# A nanobody on the strands of a uL6 domain

A phenylalanine near the target's N-terminus lies on a β-strand among three others, forming an aromatic patch bordered by lysines. The target is a plant protein containing the alpha-beta domain of large ribosomal subunit protein uL6, and the binder is a 122-residue nanobody.

Target: MEAKYFRFLKIVGVGYKARAEAAGRLLLLKLGYSHEVELTVPPAVRVFCFKNNVVCCTGIDKQRVHQFAATVRNCKPPEVYKGKGIMYVDEVIKKKQGKKSK

Starting nanobody: QVQLVESGGGSVQPGESLRLSCQASGRSVEDFIMAWYRQAPGKQRELVARIYSEDIAEYGDSAWGRFTISRDNTRNTVYLQMTSLNVEDTAVYYCNGLGPADPDSLRVEEYWGRGTQVTVSS

A model of the two together, with the target as the first chain:
């Protein structure tokens, strides 16, 4: 299978929102500032937004995906105690049905 | 718990069409990156199609131009419409979902269905 990388982020806070435009090339974040934060997504990366303020950065280059995900997180780093902010969703990919690959 | 169940496989002749369905339960298909993979005998599993949103999908080389992935949030179902089938499309087709384990989770999970057989023969 191809080696696509996925980095998930969760945005926590009342009124905080994320949306992707330009087919995943522009990310817009409402983070409680007076203006939306606009991030241009680099060519090797695409961004998709899901329900519950989940954002996924994806691409074929692991370093570029992780770098952009870090840029997103740094827009509003999480507060010390489970507070507002943007945090990584720690990835634990498990096979749910005990399915064995060939 | 998230469960994915494929249906719609079967035997068809070359040139015919078939639509596969993947019914999800436990969570909404909107919460995940949903995909179809396939594995033919003696080959490695390969991506057929992946859907990121109702308007944005990507396709593997073997599926390009012939297959369409789609999502019906009301029925919590993902489809693979296959047209112009040929013998090389014979495989077990698997539904796949990738995303957070639950709404508050800091874990990402990957879910697989059991697969549905598609056989193309004259």
């Amino acid at each position: 299978m191809e080696a696509k990388y996925f980095r998930f982020l969760k945005i926590v806070g009342v009124g905080y929102k994320a949306r992707a435009e330009a087919a995943g090339r522009l990310l817009l974040l409402k983070l409680g500032y007076s203006h939306e934060v606009e991030l241009t997504v680099p060519p090797a990366v695409r961004v998709f937004c899901f329900k519950n303020n989940v954002v996924c950065c994806t691409g074929i280059d692991k370093q570029r995906v992780h770098q952009f995900a870090a840029t997103v997180r740094n827009c509003k780093p999480p507060e010390v105690y489970k507070g507002k902010g943007i945090m990584y969703v720690d990835e634990v990919i498990k096979k749910k049905q005990g399915k064995k690959s060939k | 718990q998230v469960q994915l169940v494929e249906s719609g496989g079967g035997s068809v002749q070359p040139g015919e069409s078939l639509r596969l369905s993947c019914q999800a339960s436990g969570r909404s298909v909107e919460d995940f990156i949903m995909a179809w993979y396939r594995q033919a005998p003696g080959k490695q599993r390969e991506l057929v199609a992946r859907i990121y949103s109702e308007d944005i999908a990507e396709y593997g080389d073997s599926a390009w131009g012939r297959f369409t992935i789609s999502r019906d949030n009301t029925r919590n179902t993902v489809y693979l419409q296959m047209t112009s089938l040929n013998v090389e499309d014979t495989a077990v087709y698997y539904c796949n979902g990738l995303g957070p384990a639950d709404p508050d989770s800091l874990r990402v999970e990957e879910y697989w269905g059991r697969g549905t057989q598609v056989t193309v023969s004259s």

All structures here are computed, and every outcome comes from comparing predicted interfaces, with nothing measured. Numbering is sequential along each chain, without an antibody scheme. Each mutant is made from the parent, the best design so far.

## CDR2 and CDR3 across the aromatic patch

The first mutant is Ile56Met/Glu110Val. Binder Ile56, in CDR2, rests on target Ala23 and Phe48, while Glu110, in CDR3, grazes target residues Ile93 to Lys96. The mutant is predicted to be a weaker binder than the parent. It has no reliable pose, but losing an acid beside three lysines may contribute.

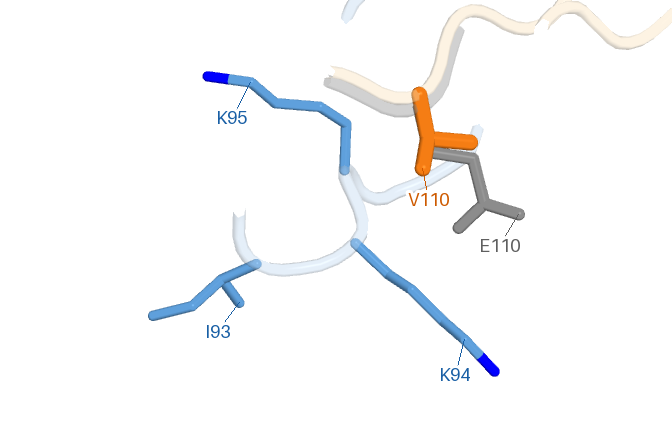
Glu110Val near target Ile93, Lys94 and Lys95, with the old side chain gray, the new one orange and target residues blue. Here and below, any dashes link polar atoms that lie close in one sampled model; the text follows the consensus of the predictions, so the two can differ.

In Tyr52Trp/Asp104Leu/Ser105Lys, CDR2's Tyr52 starts against target Phe48 and Thr58. In CDR3, Asp104 forms a salt bridge with target Lys10, and Ser105 brushes Lys10 and Val89. This mutant likely ranks below the parent. Its placement is uncertain, though trading an acid for a nearby base plausibly repels the target lysine.

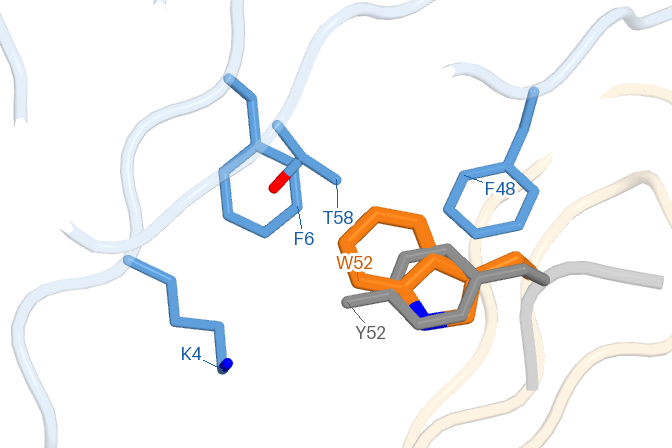
Tyr52Trp overlaid on the parent's pose, with target Lys4, Phe6, Phe48 and Thr58.

Ser28Tyr/Leu98Ile/Arg107Val changes CDR3's Leu98, which sits on target Phe6, Phe8 and Ile93. Ser28 in CDR1 and Arg107 in CDR3 only skim target Lys51 and Val89, respectively. Predicted binding drops sharply. No clear pose emerges; isoleucine, branched close to the backbone, may fit the two rings poorly.

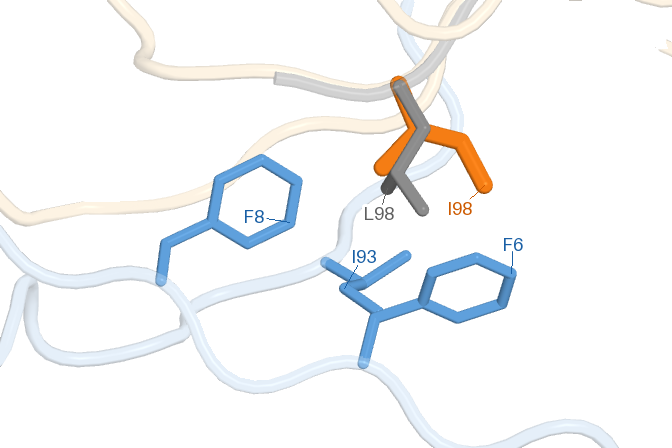
Leu98Ile overlaid on the parent's pose, with target Phe6, Phe8 and Ile93.

Glu58Asp/Glu109Tyr alters two acids: Glu58 in CDR2 has no steady partner, and Glu109 in CDR3 pairs with target Lys96. The mutant is modelled to engage the target about as tightly as the parent, which stays. Asp58 forms a salt bridge with target Arg46, and Tyr109 lies on Ile93 and Lys95. Binder Leu106 gains contact with target Lys10, and binder Glu110 and Tyr111 with Lys95. These gains may simply offset the lost bridge.

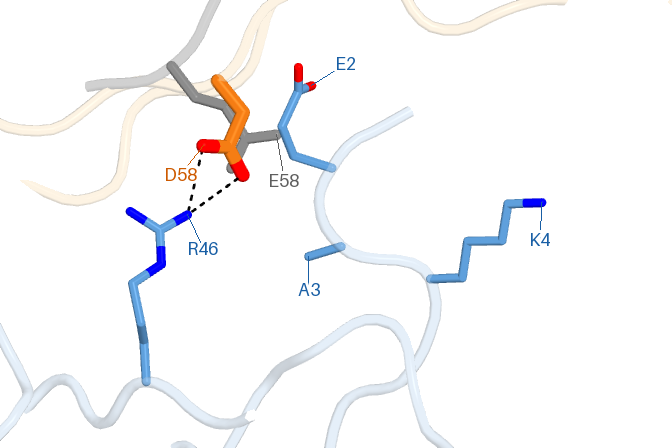
Glu58Asp with target Glu2, Ala3, Lys4 and Arg46.

Asp31Glu/Tyr52Val lengthens the CDR1 acid paired with target Lys51 and removes the ring resting on target Phe48 and Thr58. The predicted complex is much weaker, with no settled pose. Valine is probably too short to cover the same surface, although the longer acid could also matter.

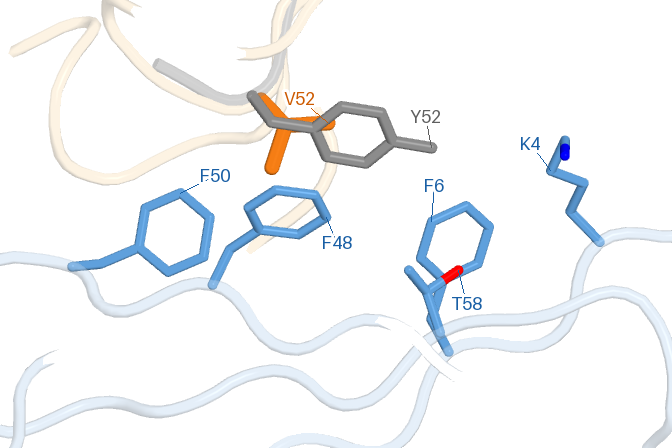
Tyr52Val overlaid on the parent's pose, with target Lys4, Phe6, Phe48, Phe50 and Thr58.

## CDR3 around target Phe8

Glu58Asp/Leu98His/Val108Ala edits the unpartnered Glu58 and both binder residues flanking the loop's contact with target Phe8. Leu98 also touches target Phe6 and Ile93, and Val108 touches Val89 and Glu91. The result is a looser predicted binder that cannot be placed with confidence. A polar ring and a lone methyl probably cover Phe8 less well.

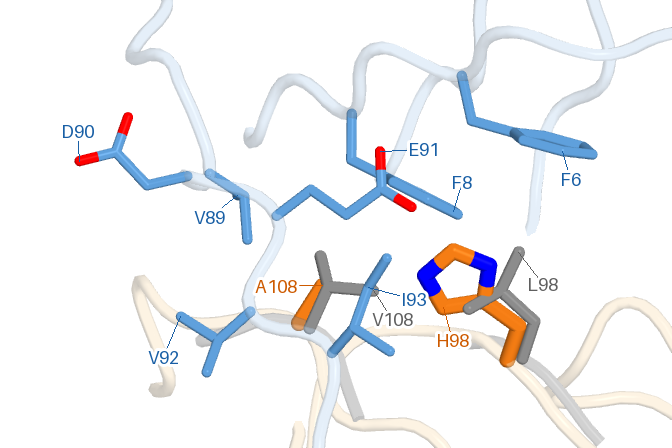
Val108Ala and Leu98His with target Phe6, Phe8 and Val89 through Ile93.

In Phe32Tyr/Leu106Ile/Glu109Pro, CDR1's Phe32 starts at the fringe of target Phe50. Leu106 contacts target Met87 and makes a backbone hydrogen bond with Asp90, while Glu109 pairs with Lys96. The mutant is computed to be by far the weaker binder. Its pose is unresolved, but proline removes a charge and restricts the backbone, which could distort CDR3.

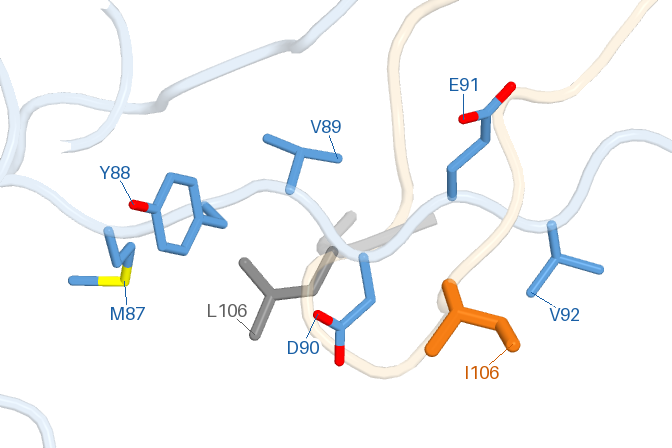
Leu106Ile overlaid on the parent's pose, with target Met87 through Val92.

Ile56Val/Gly99Phe trims the side chain on target Ala23 and Phe48 and enlarges a CDR3 glycine that just reaches target Phe8. This mutant likely ranks far below the parent. No dependable pose results. A phenyl ring may find no room where glycine sat, or the loop may need glycine's flexibility.

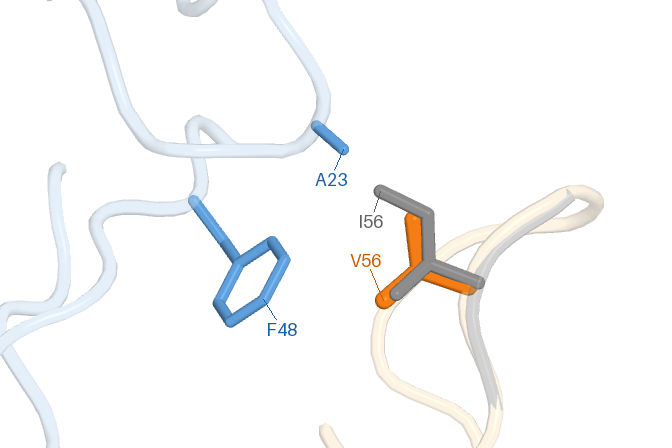
Ile56Val overlaid on the parent's pose, with target Ala23 and Phe48.

Glu54Gly/Ala57Thr/Leu98Met combines two CDR2 positions lacking steady contacts with the leucine on target Phe6, Phe8 and Ile93. Modelled binding falls steeply, and the pose becomes uncertain. The contacts do not explain this, though a new glycine could loosen CDR2.

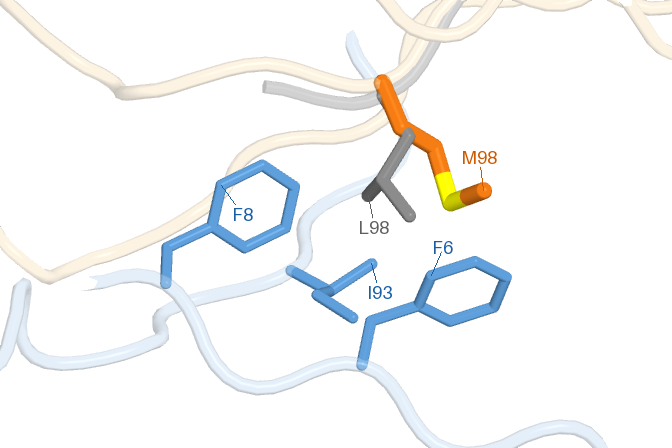
Leu98Met overlaid on the parent's pose, with target Phe6, Phe8 and Ile93.

Phe32Tyr/Leu98Gln/Val108Leu changes the ring that grazes target Phe50, along with the two aliphatic side chains sharing target Phe8. The mutant is expected to engage the target less tightly than the parent. It has no trustworthy pose, but glutamine's polar amide is an unlikely match for this nonpolar patch.

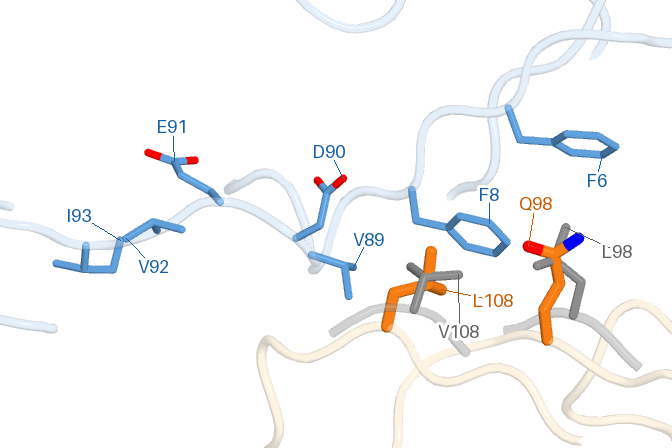
Val108Leu and Leu98Gln with target Phe6, Phe8 and Val89 through Ile93.

## CDR2 beside target Phe48

Tyr52Leu/Asp104Gln replaces the binder ring on target Phe48 and Thr58 and the acid paired with target Lys10. The computed complex is weaker, and its arrangement is unclear. Leucine lacks a flat aromatic face and glutamine lacks a charge, so either could be responsible.

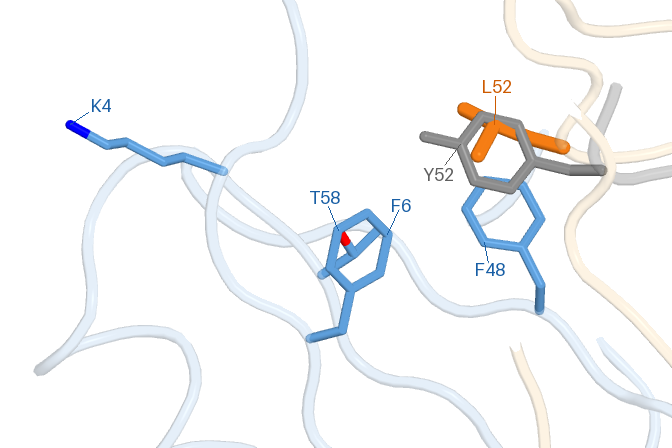
Tyr52Leu with target Lys4, Phe6, Phe48 and Thr58.

Ser28Arg/Ile56Arg/Gly99Ser edits residues that respectively skim target Lys51, rest on Ala23 and Phe48, and graze Phe8. The outcome is a far looser predicted binder with no convincing pose. One arginine would sit near a target lysine and the other on a nonpolar spot, both plausibly unfavorable, and the glycine is lost too.

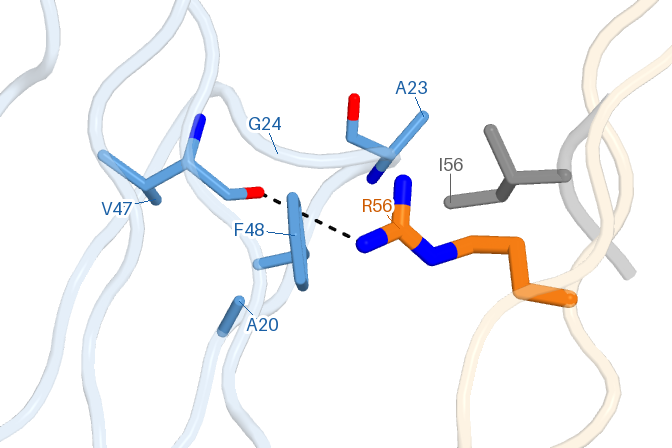
Ile56Arg with target Ala20, Ala23, Gly24, Val47 and Phe48.

## The CDR3 loop between target Val54 and Asp90

Leu98Met/Pro100Leu/Arg107Tyr lies wholly in CDR3. Leu98 covers target Phe6, Phe8 and Ile93, Pro100 touches Phe8 and Val54, and Arg107 brushes Val89. The mutant is predicted to be the stronger binder and becomes the parent.

Met98 keeps target Phe6, Leu100 spans Val54 and Val89, and Tyr107 lies against Asp90. Binder Asp31 adds packing against target Lys51, and binder Tyr52 a hydrogen bond to Lys4. Leucine's reach between two valines may help, as may removing a positive charge near a lysine-rich surface, but no edit is isolated. Leu98Met, earlier part of a poor mutant, is evidently acceptable in this company.

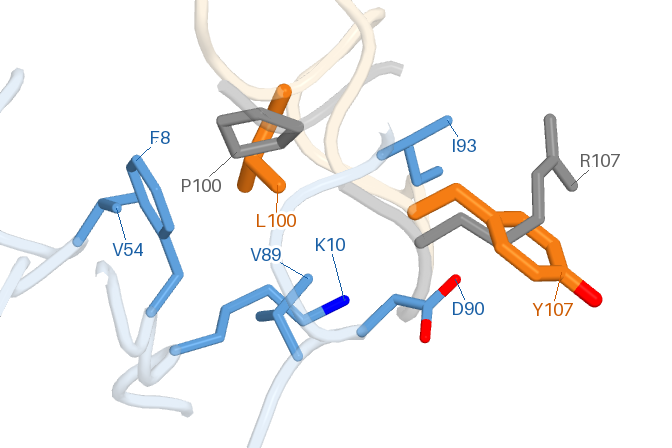
Arg107Tyr and Pro100Leu with target Phe8, Lys10, Val54, Val89, Asp90 and Ile93.

Leu100Trp/Ser105Trp puts large rings in place of the leucine on target Val54 and Val89 and the serine bordering target Lys10. This mutant likely ranks far below the parent. Its position is ill defined, and two indoles may be more than the space holds.

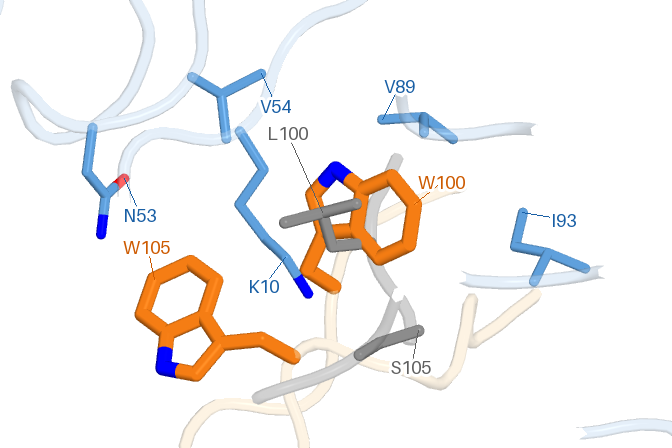
Leu100Trp and Ser105Trp with target Lys10, Asn53, Val54, Val89 and Ile93.

Leu100Glu/Tyr107Asn/Val108Tyr changes the binder's contacts with the two target valines, Asp90 and Phe8, respectively. Predicted binding drops heavily, leaving no reliable pose. Burying a carboxylate between valines is probably costly, and tyrosine may crowd Phe8.

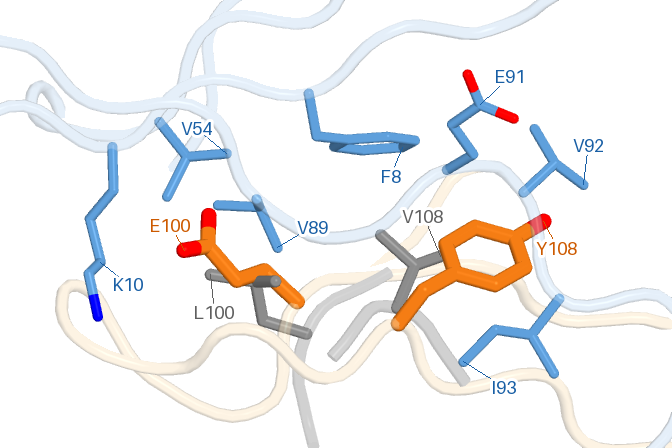
Val108Tyr and Leu100Glu overlaid on the parent's pose, with target Phe8, Lys10, Val54, Val89 and Ile93.

In Val29Ile/Ala57Thr/Pro103Phe, neither Val29 in CDR1 nor Ala57 in CDR2 has a steady contact, and Pro103 in CDR3 now only grazes target Lys10. The mutant is modelled to engage the target more tightly than the parent, and all three edits carry forward.

Ile29 and Thr57 still lack steady partners, while Phe103 makes a backbone hydrogen bond with target Lys10. Binder Ser53 gains a hydrogen bond to the backbone of target Cys49 and rests on Phe50. Replacing proline may let CDR3 settle, though the other edits could act indirectly.

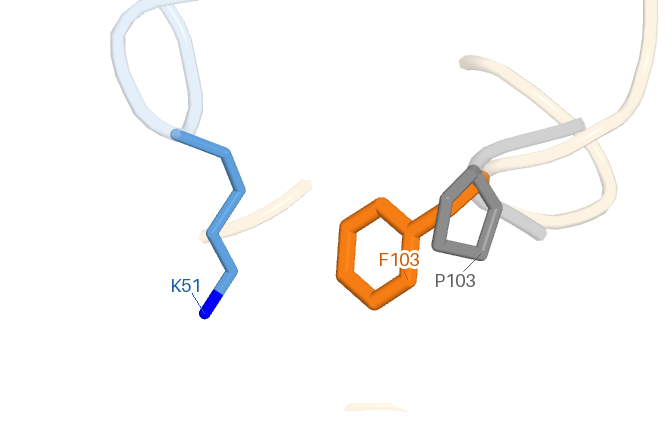
Pro103Phe, shown with target Lys51.

## Contacts across the three loops

Asp31Ile/Tyr52Gln/Leu100Phe alters the salt bridge to target Lys51, the ring on Phe48 and the leucine on Val54 and Val89. The predicted complex is much weaker and has no clear geometry. Losing a charge pair and an aromatic contact while enlarging position 100 offers several possible causes.

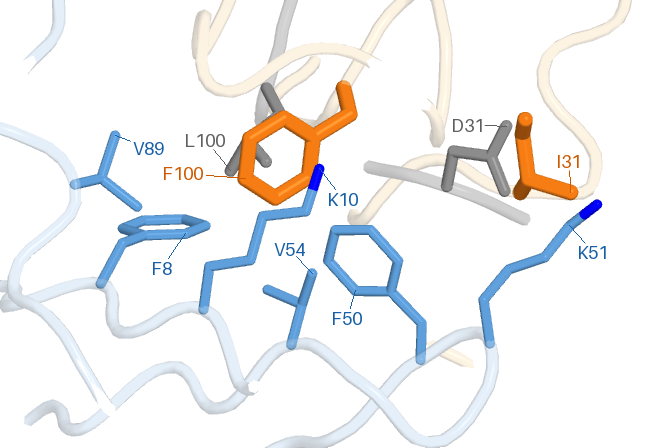
Leu100Phe and Asp31Ile with target Phe8, Lys10, Phe50, Lys51, Val54 and Val89.

Ile56Val/Tyr107Phe trims two side chains. Ile56 rests on target Ala23 and Phe48, and Tyr107 by now only brushes target Val89 and Asp90. The result is a tighter predicted binder, which becomes the parent.

Val56 keeps both partners, and Phe107 lies against target Asp90. The smaller side chains may seat more closely, though neither can be credited alone. Valine's acceptance here points to Gly99Phe as the likelier problem in their earlier pairing.

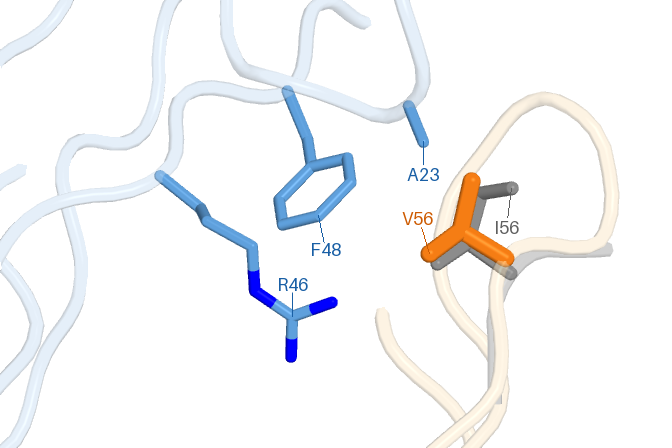
Ile56Val with target Ala23, Arg46 and Phe48.

Tyr52Phe/Phe107Glu/Val108Leu edits the tyrosine on target Phe48 and Thr58, the ring on Asp90 and the valine on Phe8. The mutant is computed to be a far weaker binder, so the parent stays.

Phe52 touches target Phe6 and Phe48, Glu107 forms a salt bridge with Lys94, and Leu108 reaches Phe8 and Val89. Binder Leu106 gains target Lys10, and binder Glu109 and Tyr111 gain Lys96, while binder Phe103 loses its packing against Lys10. CDR3 appears to shift, and the new contacts may not repay the loss of that packing, the ring at 107 and the hydroxyl at 52.

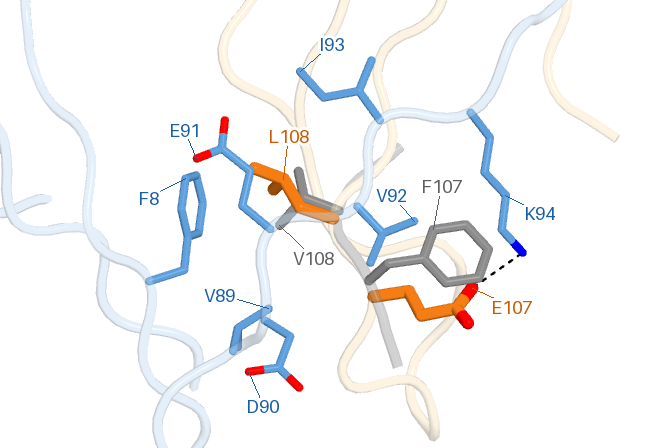
Val108Leu and Phe107Glu with target Phe8 and Val89 through Lys94.

## The whole interface

The best design carries Val29Ile/Ile56Val/Ala57Thr/Leu98Met/Pro100Leu/Pro103Phe/Arg107Phe. It is predicted to bind far better than the start, with a confidently modelled interface.

Final nanobody: QVQLVESGGGSVQPGESLRLSCQASGRSIEDFIMAWYRQAPGKQRELVARIYSEDVTEYGDSAWGRFTISRDNTRNTVYLQMTSLNVEDTAVYYCNGMGLADFDSLFVEEYWGRGTQVTVSS

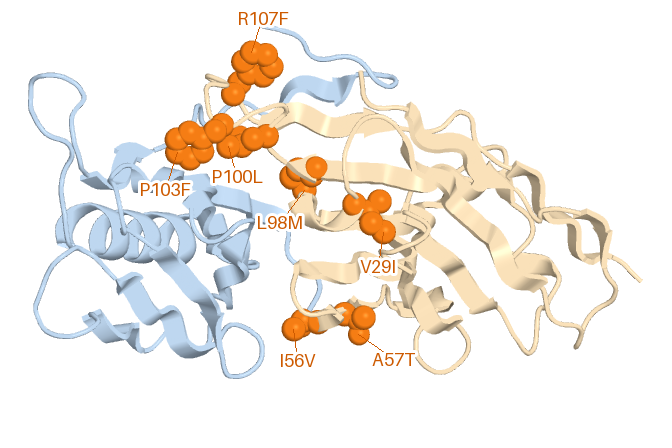
The final complex, with the target pale blue, the binder pale orange and side chains that differ from the start as orange spheres.

The predictions favor nonpolar cover for the target's four phenylalanines. Binder Ile33 lies on Phe6 and Phe50, Met98 on Phe6 and Phe8, Val108 on Phe8, and Tyr52 and Val56 on Phe48. Beside these, a medium aliphatic residue suits binder position 100, between target Val54 and Val89. Rings suit 103, against target Lys10, Val12, Asn53 and Val54, and 107, against target Asp90.

Polar contacts frame this core. Binder Asp31 pairs with target Lys51, and binder Leu106 bonds backbone to backbone with Asp90. Binder Ser53 hydrogen-bonds to the backbone of target Cys49, binder Arg50 and Glu58 to that of Ala3, and binder Phe103 and Ser105 use their backbones to bond with Lys10.

Because edits came in groups, the cautions are inferences. The predictions favor keeping Tyr52, Gly99 and Val108, as every mutant changing one of them ranks lower. They also argue against polar side chains at 98, charge or large rings at 100, and added positive charge near the target's lysines.